Substitutions in a nanobody against a DUF1127 protein

A glutamate on one helix of the target, a DUF1127 domain-containing protein from Roseobacteraceae, gives this site its character: it places a negative charge beside a surface rich in leucine and glycine. The binder is a nanobody (VHH). All structures and binding outcomes here are computational estimates, and none has been measured.

Target sequence: MAYVNTTSATTTSFFARIGTAFDALATRYKQHRLYRETLDGLSALSNRELNDLGLNRYDLRRISWEAATR

Starting nanobody: QVQLVESGGGMVQPGGSLRLSCAASGFTSSIRFMSWVRRAPGKGPEWVSTIGVISGITSYADSVKGRFTISRDNAKNTLYLQMNSLKPEDTALYYCTAVAFYRDGGGVDAVLYWGQGTQVTVSS

Co-folded model of the target and the binder:
């Protein structure tokens, strides 16, 4: 009698975990696309342009990842 | 392109406040970052603050942290800099800048746009 509720709770937890995993993968994909766009765009700027913005070319990967993951 | 017009500069006593505005027009949908950069007399450009258009993430130079606040009104395509507790060393020509990204075939190009600047003078 209580076993149906236990089975339903277990089944719900399983599908909730699958949904959470899919959402996490979709979020990682969107973050990675934004990261690549940001890195490519900032990398297209000259060293002078980067310096005017308080950036240097050696930090662009870190800066682009921070911009994409926040 | 993109055109940037700053306003709101002026003269103010130490400890005072000013709010700078920068109106963006033209192809503004490609803008990804907007920044304030200042040039004091006899000095090179100094980065002040940046806001990411997509993320809303802000960053500040150490010299202005806690006193300046960057913000953006997306509906008006307008960038702001609220400057509080102004000091004589904040005297400078303040430029609005924007970085726009453009897709071209297989890559991303970027263009850095500058306004003409607005003067801020802090004197006792």
């Amino acid at each position: 009698m209580a076993y149906v509720n236990t089975t339903s709770a277990t089944t719900t937890s399983f599908f909730a975990r699958i949904g959470t995993a899919f959402d996490a993968l979709a979020t990682r994909y969107k973050q990675h696309r934004l990261y690549r766009e940001t890195l490519d765009g900032l990398s297209a700027l000259s060293n002078r342009e980067l310096n005017d913005l308080g950036l240097n070319r050696y930090d662009l990967r870190r800066i682009s990842w921070e911009a994409a993951t926040r | 392109q993109v055109q940037l017009v700053e306003s709101g500069g002026g003269m103010v006593q130490p400890g005072g406040s000013l709010r700078l505005s920068c109106a963006a027009s033209g192809f503004t949908s490609s803008i990804r970052f907007m920044s304030w950069v200042r040039r004091a007399p006899g000095k090179g450009p100094e980065w002040v603050s940046t806001i990411g258009v997509i993320s809303g993430i802000t960053s500040y130079a150490d010299s202005v942290k806690g006193r300046f606040t960057i913000s953006r009104d997306n509906a008006k395509n307008t960038l702001y800099l609220q400057m509080n507790s102004l000091k004589p060393e904040d005297t400078a020509l303040y430029y609005c800048t924007a970085v726009a990204f453009y897709r071209d075939g297989g890559g991303v190009d970027a263009v850095l746009y500058w306004g003409q600047g607005t003067q801020v003078t802090v004197s006792s």

Residues are numbered sequentially along each chain, without an antibody numbering scheme. The glutamate is target E37, which forms salt bridges with binder R32 in CDR1 and R103 in CDR3. Binder F33, V99, F101, V108 and A110 cover the target surface from there to L45. Further along, binder W47, L112 and W114 meet the target between E49 and G54, while I54 and I57 in CDR2 rest against target L34 and R70, respectively. Each trial is compared with the working design, meaning the best design so far.

1. F33W, in CDR1, makes predicted binding much weaker. The binder's phenylalanine lies against target T38 and L42, where its ring can cover nonpolar surface. The tryptophan variant cannot be placed reliably on the target, so its contacts are unknown. Tryptophan is also aromatic, which suggests that its extra bulk is the difficulty.

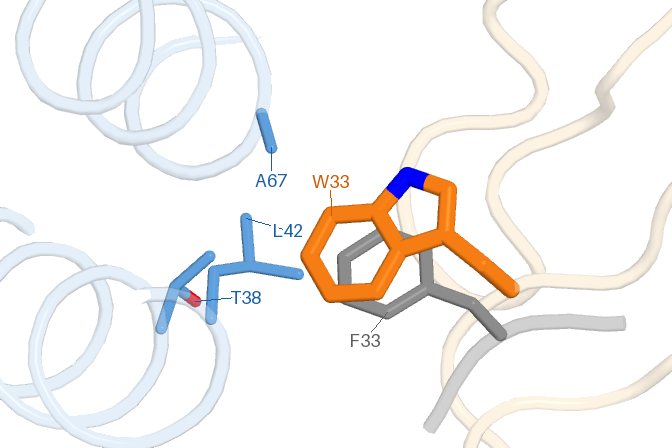
F33W with target T38, L42 and A67, showing the old side chain in gray, the new one in orange and target residues in blue. These views use one predicted model apiece and draw its polar contacts as dashes; the discussion ignores those that don't recur across predictions.

2. With A110F, in CDR3, predicted binding is far weaker. The alanine's methyl group sits against target G41 and L45, and the variant has no dependable bound arrangement. Because glycine lacks a side chain, a partner can come very close to the helix there, probably too close to leave room for a phenyl ring.

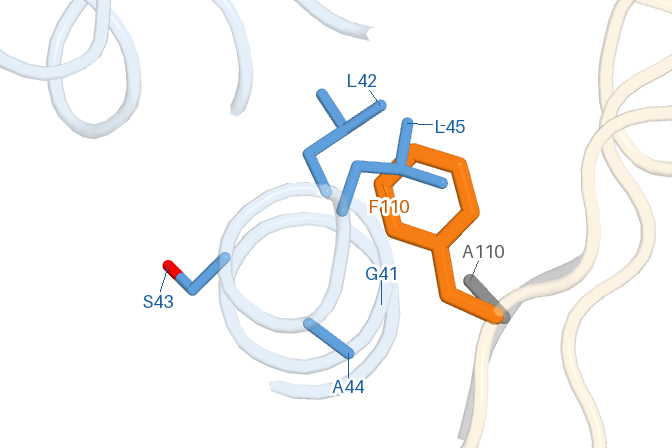
A110F laid onto the earlier design's pose, with target G41 through L45.

3. R32Y, in CDR1, gives much weaker predicted binding. Binder R32 pairs its positive charge with target E37, a salt bridge that neutral tyrosine cannot form. Losing that pair is a plausible cause, although the modelled complex is too uncertain to show where the ring goes.

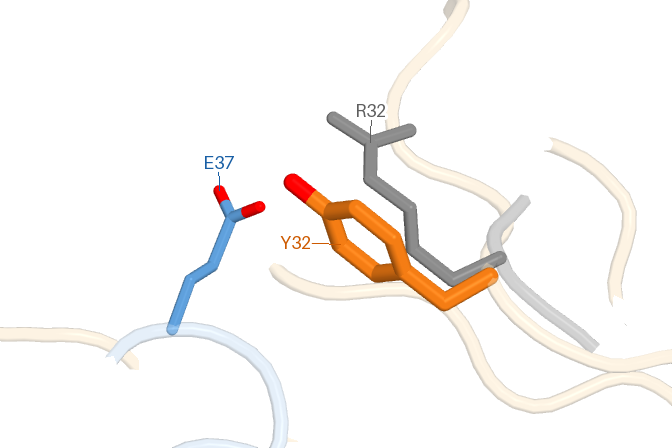
R32Y overlaid on the earlier pose, beside target E37.

4. Predicted binding is also far weaker with R32D. Aspartate reverses the charge that complemented target E37 and shortens the side chain. No trustworthy pose emerges, so repulsion between the acidic groups is an inference from chemistry alone.

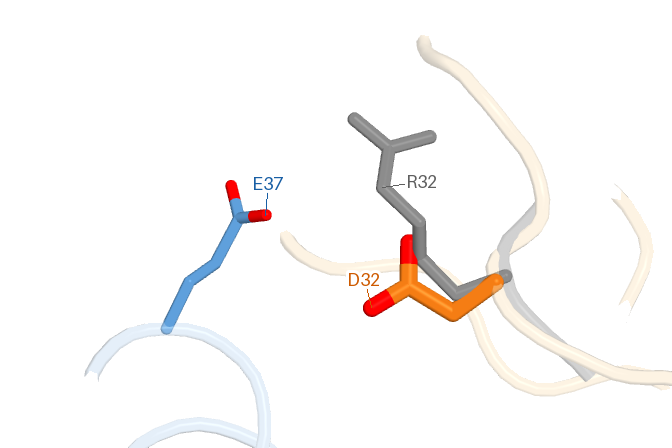
R32D overlaid on the earlier pose, beside target E37.

5. R32N leaves predicted binding much weaker too. Asparagine is polar and uncharged, but cannot reproduce arginine's reach or its salt bridge to target E37, and the variant's contacts remain unresolved. Since a small neutral residue also fares badly, neither ring bulk nor repulsion can explain all the losses here. Their common feature is the missing arginine.

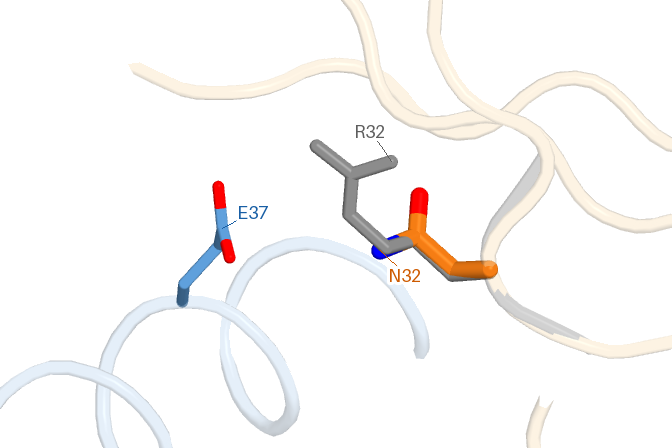
R32N overlaid on the earlier pose, beside target E37.

6. S35V, in CDR1, results in far weaker predicted binding. The binder's serine only grazes target L53, and the valine variant finds no convincing position on the target. So light a contact does not explain so large a loss. A branched, nonpolar side chain might disturb the nanobody's own packing, but that is conjecture.

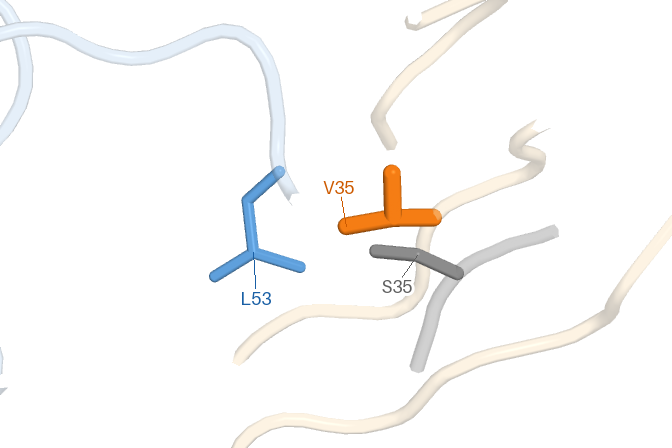
S35V next to target L53.

7. R103A, in CDR3, makes predicted binding weaker. Binder R103 has mixed surroundings: it forms a salt bridge with target E37 but lies near the like charge of target R33. Alanine can supply neither the attraction nor the repulsion. Its placement is uncertain, but the outcome suggests that the arginine helps on balance.

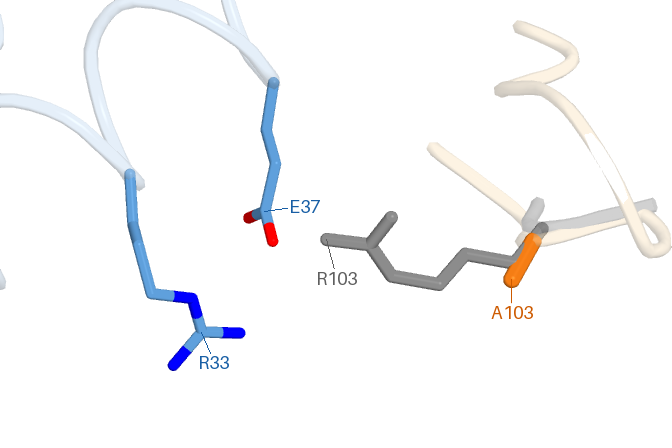
R103A with target R33 and E37.

8. After F101H, in CDR3, predicted binding is much weaker. The phenylalanine spreads across target E37, T38, G41 and L42, on neighbouring turns of the helix. The histidine variant yields no reliable contacts to compare. Its smaller, more polar ring is probably a poor cover for this largely nonpolar patch.

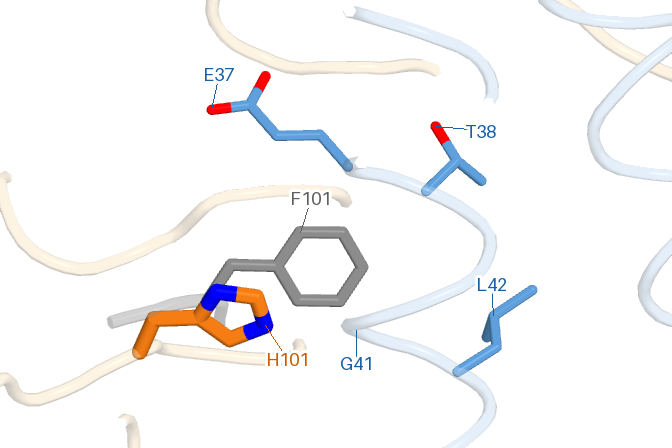
F101H with target E37, T38, G41 and L42.

9. F101L gives weaker predicted binding, though the loss is smaller than with histidine. Again the model cannot settle what replaces the ring's contacts with target E37, T38, G41 and L42. Together, these trials suggest that hydrophobic character supplies part of what the position needs, and that a broad, flat ring adds to it.

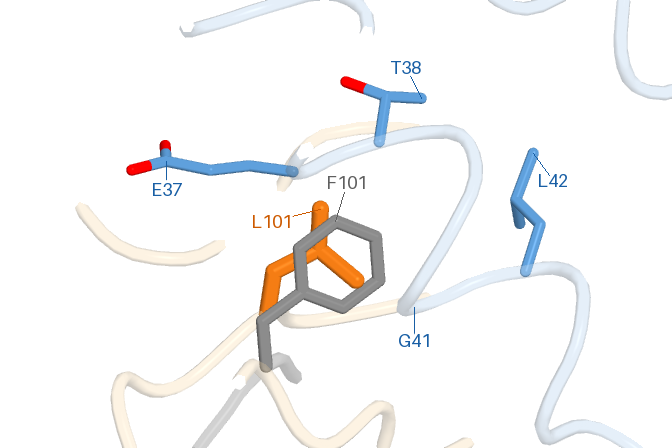
F101L with target E37, T38, G41 and L42.

10. Predicted binding is weaker with R103E. In principle, a glutamate could attract target R33, but it gives up the salt bridge to target E37 and may repel that residue. The predicted structure is too doubtful to show any new pairing. The starting nanobody is still the working design.

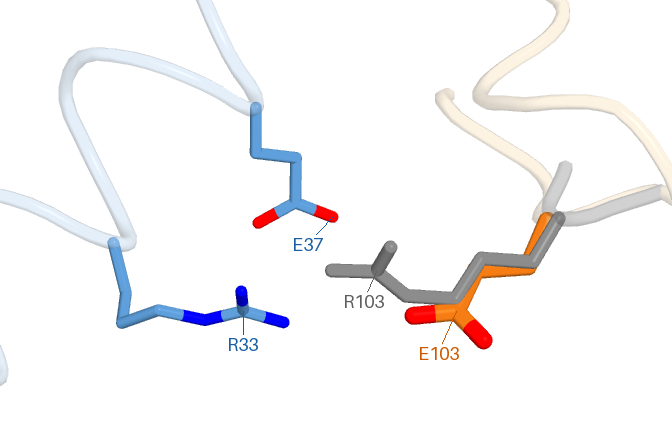
R103E with target R33 and E37.

11. S55G, in CDR2, makes predicted binding stronger. The serine lightly brushes target A67, and the glycine has an equally faint contact with target R70, so direct contacts do not account for the gain. Glycine allows backbone angles that other residues disfavor, which may help the loop settle. S55G is carried into the working design.

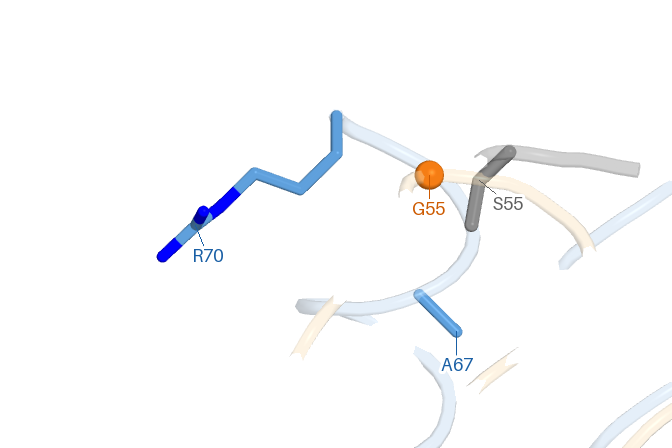
S55G with target A67 and R70.

12. With V108P, in CDR3, predicted binding becomes far weaker. In the working design, the valine rests on target D40 and G41, whereas the proline variant has no well-defined binding mode. Proline restricts the backbone and removes an amide hydrogen, so it may distort a loop that carries much of the interface.

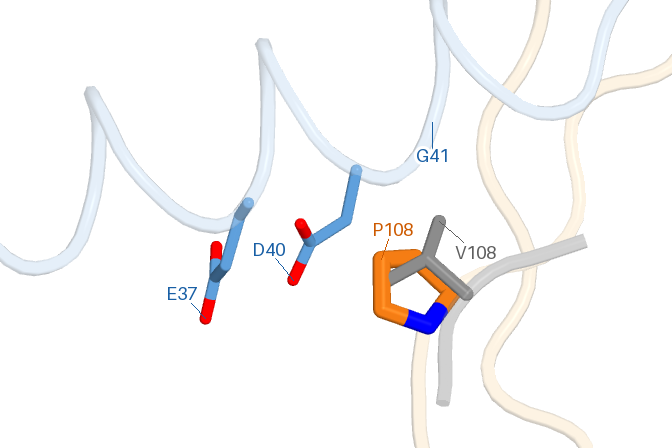
V108P with target E37, D40 and G41.

13. I57L, in CDR2, leaves predicted binding essentially unchanged. Isoleucine and leucine both lie against target E66, A67 and R70. Charged residues have nonpolar stems that an aliphatic side chain can cover, and either branching pattern appears to serve here. The working design keeps I57.

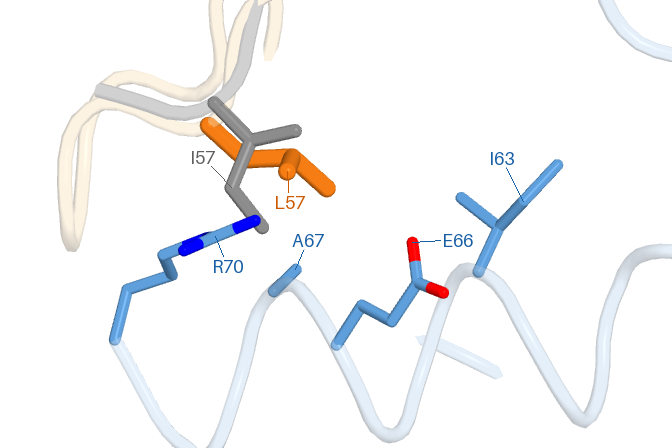
I57L with target I63, E66, A67 and R70.

14. R103Y produces weaker predicted binding. The tyrosine stays against target E37 and removes the like-charge pairing with target R33, but the salt bridge is gone. Alanine, glutamate and tyrosine all fall short at this position, which suggests that attraction to E37 outweighs the cost of sitting near R33.

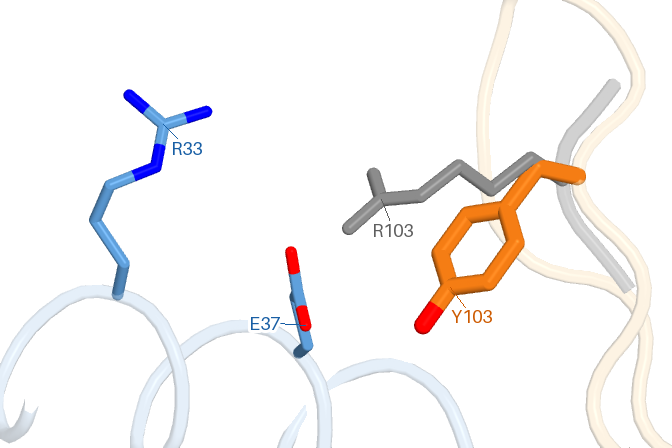
R103Y with target R33 and E37.

15. Predicted binding is much weaker after V99F, in CDR3. The valine nestles against target L45 and L53, while the phenylalanine variant cannot be positioned with confidence. As at binder position 110, a larger hydrophobic residue probably overfills a space that a small one already suits.

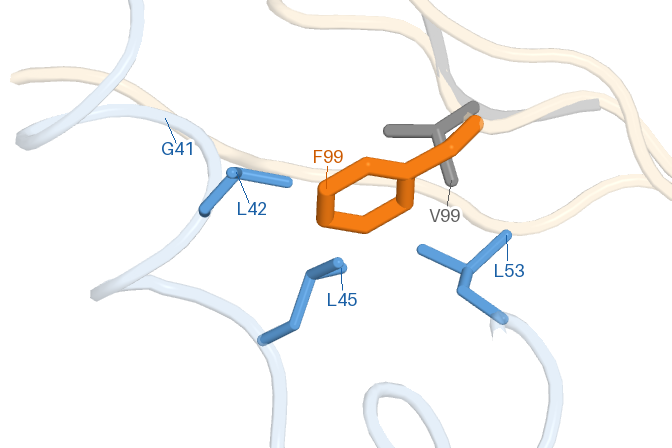
V99F laid onto the earlier pose, with target G41, L42, L45 and L53.

16. R32Q makes predicted binding weaker. In the working design, binder R32 makes a hydrogen bond to target T38 as well as its salt bridge with E37. Glutamine keeps neither and merely skims target L34. The loss is milder than for the earlier substitutions here, but this variant also carries S55G, so the difference cannot be assigned to glutamine alone.

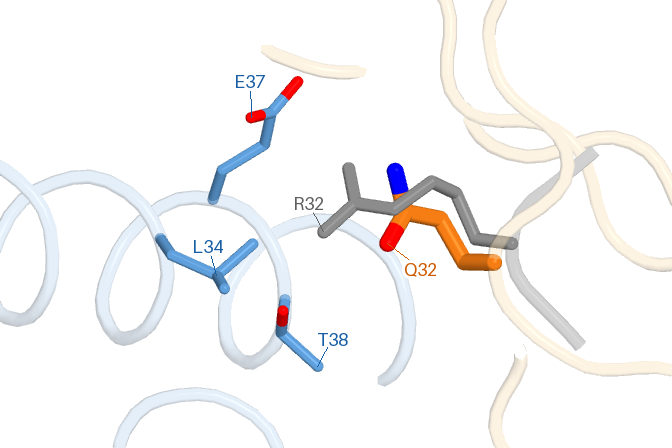
R32Q with target L34, E37 and T38.

17. G52E, in CDR2, gives stronger predicted binding. The glycine has no consistent contact with the target, whereas the glutamate lies against target A67. Packing contacts also appear elsewhere: binder R32 with target T38, binder V37 with target D52, and binder V108 with target E37. The new glutamate shows no salt bridge, so the gain may come from added packing and a closer seating of the whole nanobody. G52E joins the working design.

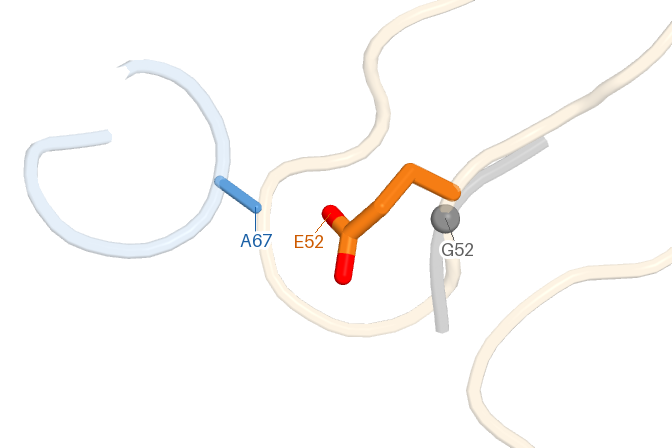
G52E next to target A67.

The best design overall is G52E/S55G. Its predicted binding is far stronger than that of the starting nanobody, and its interface is modelled with moderate confidence.

Final sequence: QVQLVESGGGMVQPGGSLRLSCAASGFTSSIRFMSWVRRAPGKGPEWVSTIEVIGGITSYADSVKGRFTISRDNAKNTLYLQMNSLKPEDTALYYCTAVAFYRDGGGVDAVLYWGQGTQVTVSS

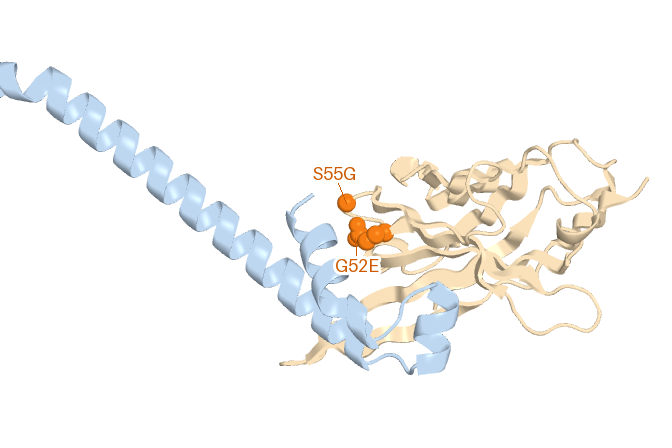
The whole final complex, with the target in pale blue, the binder in pale orange and the side chains changed by G52E/S55G as orange spheres.

For this target, the predictions favor long, positively charged side chains facing E37, supplied by arginines at binder positions 32 and 103. Beside them, they favor phenylalanine at binder positions 33 and 101, covering target T38 and L42. Around target G41 and L45, they favor compact nonpolar residues: binder V99, V108 and A110. Binder position 35, near target L53, does better with serine than with valine. Binder W47 and T50 form hydrogen bonds to the backbone of target L53 in the final model, and binder V37, L112 and W114 meet target D52, but none of these positions is varied, so their preferences are unknown.

The predicted gains come from CDR2 positions that begin with little or no target contact, with glutamate favored at 52 and glycine at 55, while 57 accepts isoleucine or leucine. The predictions argue against replacing either arginine, adding bulk at 33, 99 or 110, making 101 smaller or more polar, and putting proline at 108.